The target is 7-carboxy-7-deazaguanine synthase (QueE) from Hyperthermus butylicus.

Target sequence: MSRSARRKTSALNTVLRVVEVFASIQGEGPFTGTYSVFVRLAGCNLRCPFCDTRYAWSLEAGKPLGVEELVEEIARYEPSLVVITGGEPLLQRHPLNSLVEGLESLGLRVQLETNGILPAPARDEQLWRVYHVVSPKDVPVRVPGAKLHPSWVDYARATGRAWFKFLVANEQHVREVAEYVAKLGIPRSRVYIMPLTPEKLDMKELLELHSRIASLAVKWRLNFSPRLHLLVQLP

Starting minibinder: SEFLRLAKIYQRAAERALRKGDYEKAVYYLYMVAELALEKGDLELAIEYLEKAAEIAQRANLRELEARVYELLARVYEALGDKEKAEEYRRKAEEIREG

The two are predicted to dock like this:
């Protein structure tokens, strides 16, 4: 079988619906500041009122790309981190595992962003070996249908490769997060609180929100996640 | 004050959302203002923003958000000692979730 014929067959079985691929910095969570390539996958199982990437909600927003082609595109950026985000990337779980396999074969470090509704990776999945930032939307922001799958806590405990990031706007939200993670047995070292940030804020407003939520993170002994890309005006 | 500055951030975000016809986002940010007001004990301000949020949610047929707004209104009226209004809003939220 020629290389051309094999690629055609693989394309039928390993296609991702991709909204955009771009280089920037990771502005949030434990890898904040890392030179990254972002791969935004189409489709989401939530309709959060505060979502700033609504253009990724529909699978139709994504262009079909073969996994091998996508790996080559990503590699040309020479990223320090590949951030797979979306919508909800786990809606395309099967071809996503193929993408992860290709990226890992090149020695590229991968981080997934997920709302945690779908189950954590199984031990035999390629996704088992990558990093995960899980952003539950049931607490404190209470998006309907956003229940965190309990396997994420088990996965985090077994592997040490998952962190939990929560959008908060006030101290009552932080109290709710603290109670939620304590009940689930998630250690504080794995928990980030991040400012619920409306679009189109000026720099003074951005700094005000960051200052308030960072102060609450210190008070409650939780990690703080900035929205660093907003502060430095990067995509 | 810090409270006023933060409340203005979400209030202005709600106004921008309204101008764009994004009623879901507008209701959500008005709800955030009300939560900040409640945190500071300004129950009258909380009611003002929640009633505005409820009106928008009802007119825009945002049933889940409308129920959530009514649930917070019930909590605010309970804090005021107005048990009749608190029960009224709890029933309004319940009717939406049943229906």

All structures and binding outcomes here are computational predictions, and none has been measured.

## Mutant 1

What happens when the binder's second helix receives Met32Leu and Glu35Asp?

The modelled interaction gets weaker, so the starting design remains the baseline. Leu32 lies against target Ala169 and Leu196, whereas methionine touched His173. Asp35 hydrogen-bonds to target Asn170 and His173 but loses glutamate's packing against the histidine. Leaving that ring less covered may be the cost, though neither substitution is tested alone.

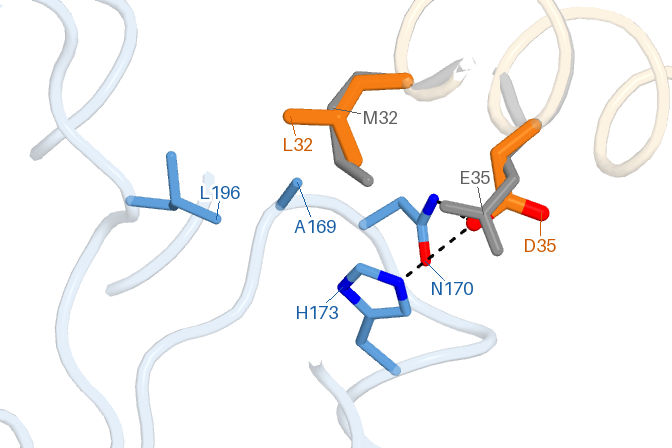
Met32Leu and Glu35Asp near target Ala169, Asn170, His173 and Leu196, with old side chains gray, new ones orange and target residues blue. These views use one predicted model apiece and draw its polar contacts as dashes; some don't hold up in repeat predictions, and the text doesn't count them.

## Mutant 2

How do Arg5Ile and Ile9Asp, in the first helix, affect the design?

By the model, it is far less likely to bind, and no reliable bound arrangement emerges. In the baseline, Arg5 forms a salt bridge with target Glu208, and Ile9 nestles against target Leu201, Glu205 and Leu209. Removing a charge pair while putting a carboxylate among oily and acidic neighbours plausibly explains the loss.

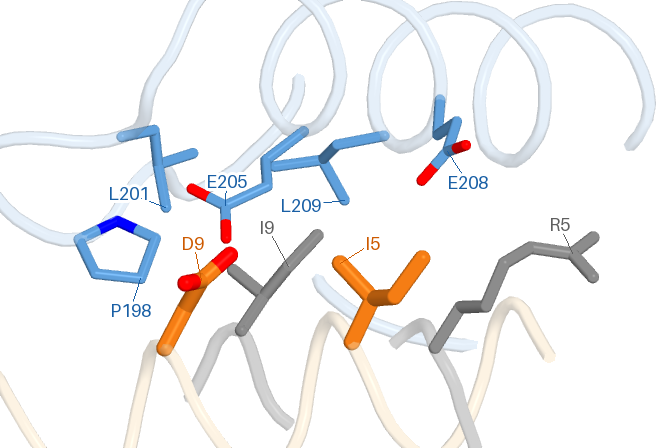
Ile9Asp and Arg5Ile with target Leu201, Glu205, Glu208 and Leu209.

## Mutant 3

What follows from combining Leu4Ala, Leu18Lys and Met32Leu?

Predicted binding is essentially unchanged, and the baseline stays. Binder positions 4 and 18, in the first helix, make no lasting target contact before or after. Position 32 again trades target His173 for Ala169 and Leu196, with no net benefit in this combination.

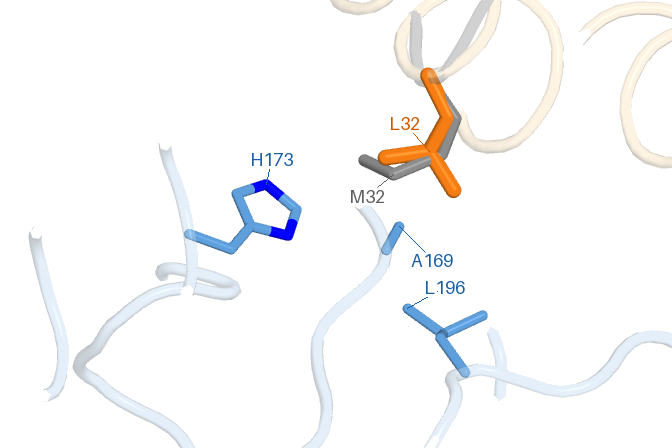
Met32Leu with target Ala169, His173 and Leu196.

## Mutant 4

How does Met32Leu fare alongside Ala67Glu, in the fourth helix?

This mutant is slightly superior by the score and becomes the baseline. Leu32 meets the nonpolar target residues Ala169 and Leu196, and binder Glu35 gains a hydrogen bond to target Asn170. Position 67 stays out of the interface, so any contribution from it is probably indirect.

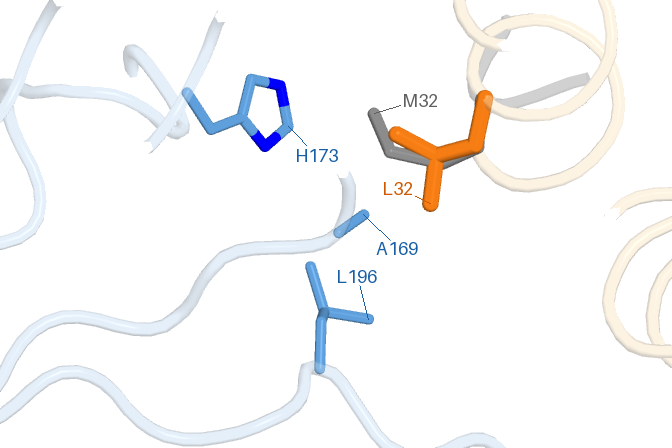
Met32Leu beside target Ala169, His173 and Leu196.

## Mutant 5

What if the fourth helix takes Glu67Ala and Leu72Trp?

The pair is predicted to destabilize the complex and is dropped. Neither position consistently reaches the target. Elsewhere, binder Ile9 loses contact with target Glu208, and binder Tyr28 with target Leu196. Bulky tryptophan might shift the helices, but direct contacts offer no explanation.

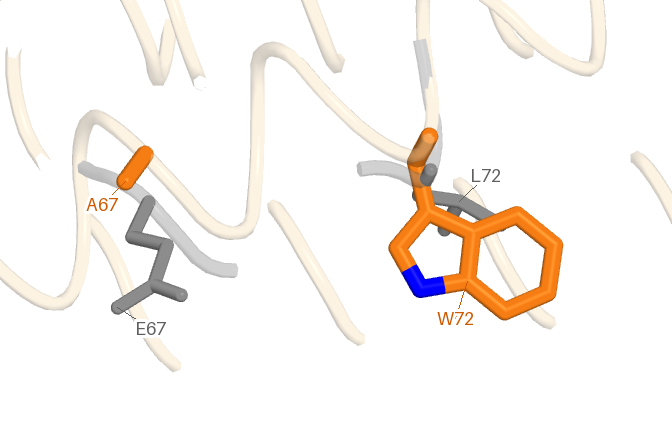
Leu72Trp and Glu67Ala, with no target residue near enough to draw.

## Mutant 6

Where do Arg16Ala and Glu67Ala leave the design?

It is inferior to the baseline by the score. Arg16, in the first helix, hydrogen-bonds to the backbone of target Glu199, which alanine's methyl group cannot do. Binder Lys20 gains a salt bridge to that glutamate, apparently without compensating, although the reversion at 67 may also matter.

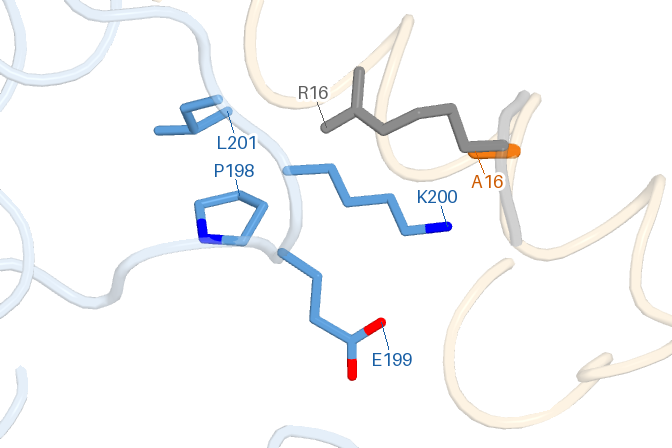
Arg16Ala with target Pro198, Glu199, Lys200 and Leu201.

## Mutant 7

What does Ile9Lys do on its own?

The modelled interaction gets much weaker, and the binder has no dependable placement. Baseline Ile9 rests against target Leu201, Glu205 and Glu208. Those glutamates might seem to invite lysine, but mutants carrying either charge at position 9 fare badly, suggesting that the site needs nonpolar packing.

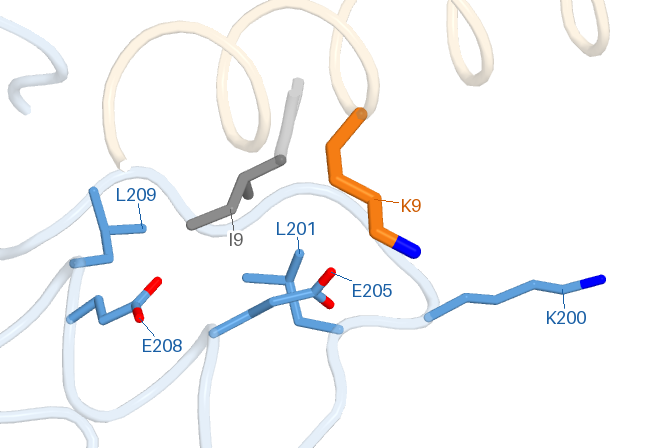
Ile9Lys with target Leu201, Glu205, Glu208 and Leu209.

## Mutant 8

What is the effect of Leu32Ile with Glu67Ala?

They are predicted to stabilize the complex slightly, and both enter the baseline. Ile32 keeps leucine's target partners, Ala169 and Leu196, while binder Tyr10 regains contact with target Leu209. The design now differs from the start only by Met32Ile, so the model prefers isoleucine to methionine here, perhaps because its compact, branched shape fits that nonpolar patch.

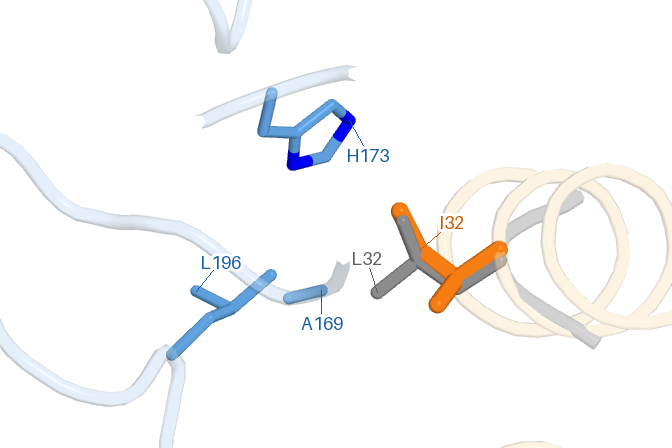
Leu32Ile with target Ala169, His173 and Leu196.

## Mutant 9

How does Ile32Leu plus Leu72Met compare?

By the score it is slightly inferior, so the baseline holds. Position 32 keeps its partners and position 72 remains outside the interface, but binder Tyr10 parts from target Leu209. A subtle difference in fit could be responsible.

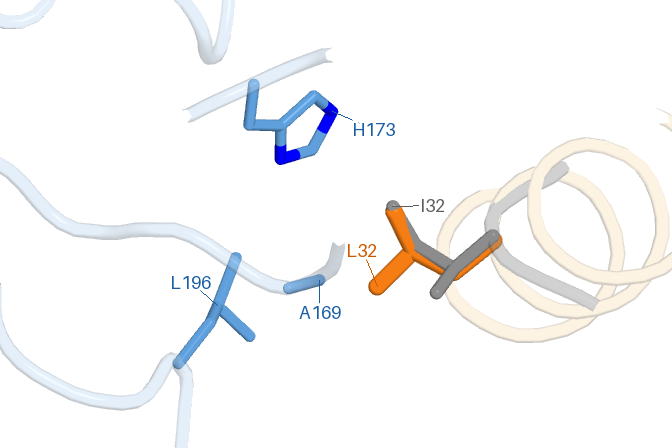
Ile32Leu with target Ala169, His173 and Leu196.

## Mutant 10

What results when Ile32Leu accompanies Arg63Glu, in the fourth helix?

Binding is slightly less likely by the model, and neither is kept. Position 63 has no persistent target contact with either charge. Leu32 still touches target Ala169 and Leu196, but binder Glu35 no longer leans on target His173, which may account for the small decline.

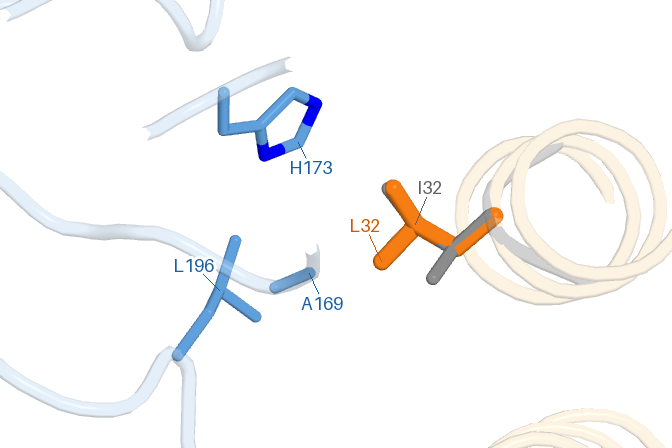
Ile32Leu beside target Ala169, His173 and Leu196.

## Mutant 11

And when Ile32Leu is paired with Arg75Leu?

The modelled interaction weakens, leaving the baseline in place. Binder Glu35 again loses its packing against target His173. Position 75, in the fourth helix, makes no regular target contact in either form, so the contacts leave unexplained why this decline exceeds the previous two.

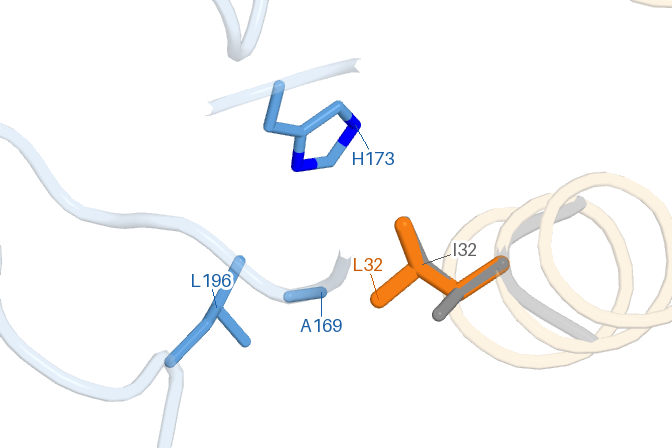
Ile32Leu near target Ala169, His173 and Leu196.

## Mutant 12

What comes of Leu6Ile, Glu24Asp and Arg68Leu together?

This mutant is more likely to bind, by the model, and becomes the baseline. In the first helix, Ile6 keeps target Leu209 and exchanges Arg212 for Glu208. In the second, Asp24 retains target Pro49 and forms a salt bridge with target Arg54, which binder Asp22 relinquishes.

In the fourth helix, Leu68 gives up a hydrogen bond to the backbone of target Val141 but still lies against target Arg142, now without a competing positive charge. Relief of that repulsion is a plausible benefit, although no single substitution can take the credit.

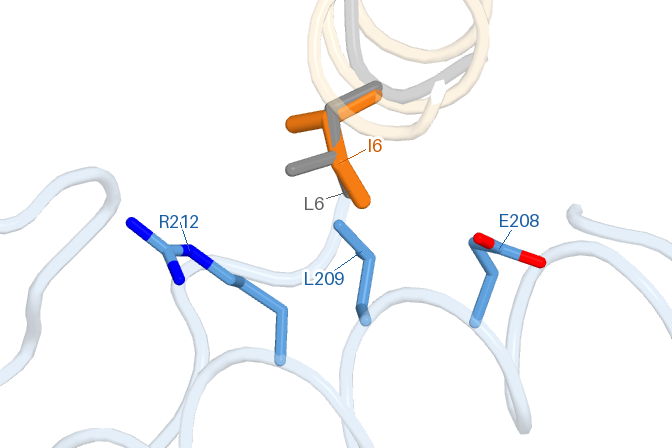
Leu6Ile with target Glu208, Leu209 and Arg212.

## Mutant 13

How does the design respond to Arg12Tyr and Leu65Tyr?

It is about level with the baseline by the score and is not adopted. Tyr12, in the first helix, forfeits arginine's salt bridge to target Glu205. Tyr65, in the fourth, keeps target Pro49 and also reaches Pro144. Aromatic rings often sit well against proline, so gain and loss may cancel.

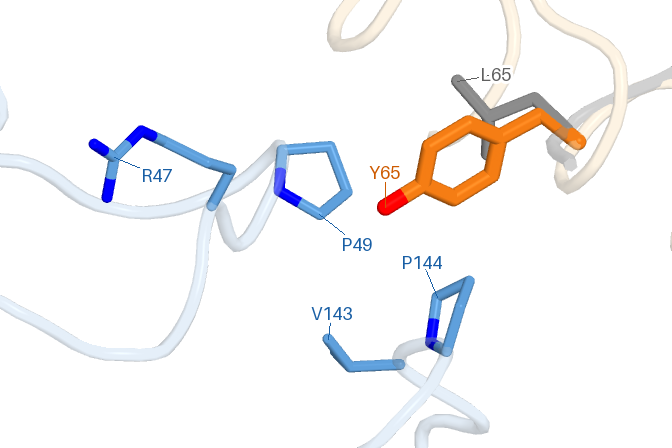
Leu65Tyr with target Arg47, Pro49, Val143 and Pro144.

## Mutant 14

What do Arg16Glu and Tyr28Ile do to the complex?

They are predicted to destabilize it greatly and are discarded. Glu16 pairs with target Lys200 but loses the hydrogen bond to Glu199's backbone. In the second helix, Ile28 retains only target Pro49, losing tyrosine's contact with target Phe50 and its hydrogen bond to Val141's backbone. The new charge pair probably cannot replace these interactions, though each substitution's share is unknown.

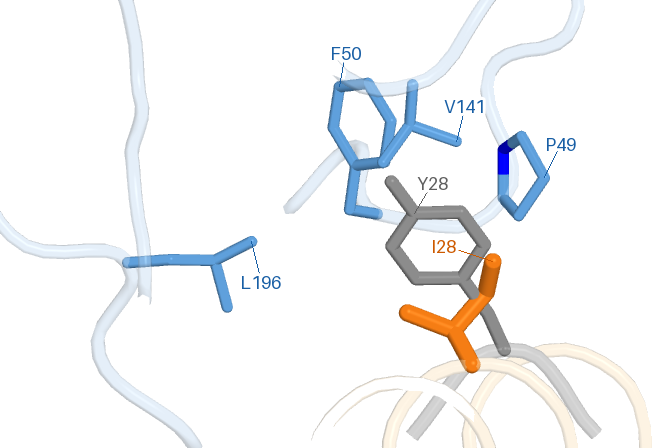
Tyr28Ile with target Pro49, Phe50, Val141 and Leu196.

## The resulting design

Mutant 12 is the best overall, far superior to the start by the score. It carries Leu6Ile, Glu24Asp, Met32Ile and Arg68Leu.

Final sequence: SEFLRIAKIYQRAAERALRKGDYDKAVYYLYIVAELALEKGDLELAIEYLEKAAEIAQRANLRELEALVYELLARVYEALGDKEKAEEYRRKAEEIREG

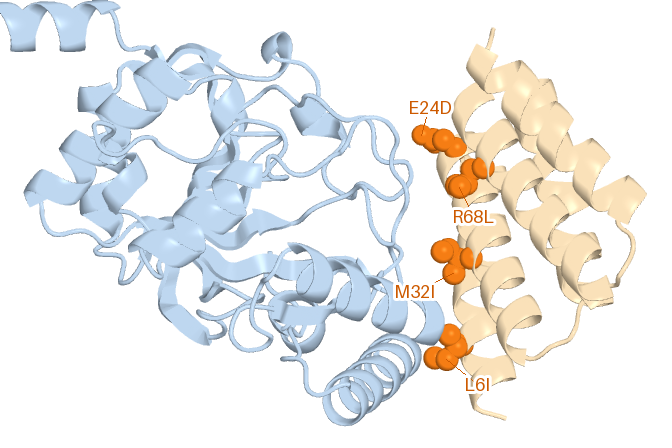
The final complex, with the target pale blue, the binder pale orange and side chains that differ from the start as orange spheres.

The predictions favor nonpolar side chains at binder positions 6 and 9, against the target helix bearing Leu209, and isoleucine at 32, against target Ala169 and Leu196. Binder tyrosines 10, 28 and 29 cover the target loops around Phe50 and Leu196, with the first two adding hydrogen bonds to the backbone.

Around this core, the favored design places Arg5 by target Glu208, Arg16 by target Glu199, Asp24 by target Arg54, Glu35 by target His173 and an uncharged Leu68 by target Arg142. The predictions argue most clearly against a charge at binder position 9. From combined substitutions, they also caution against shortening Glu35 or giving up Arg16 or Tyr28.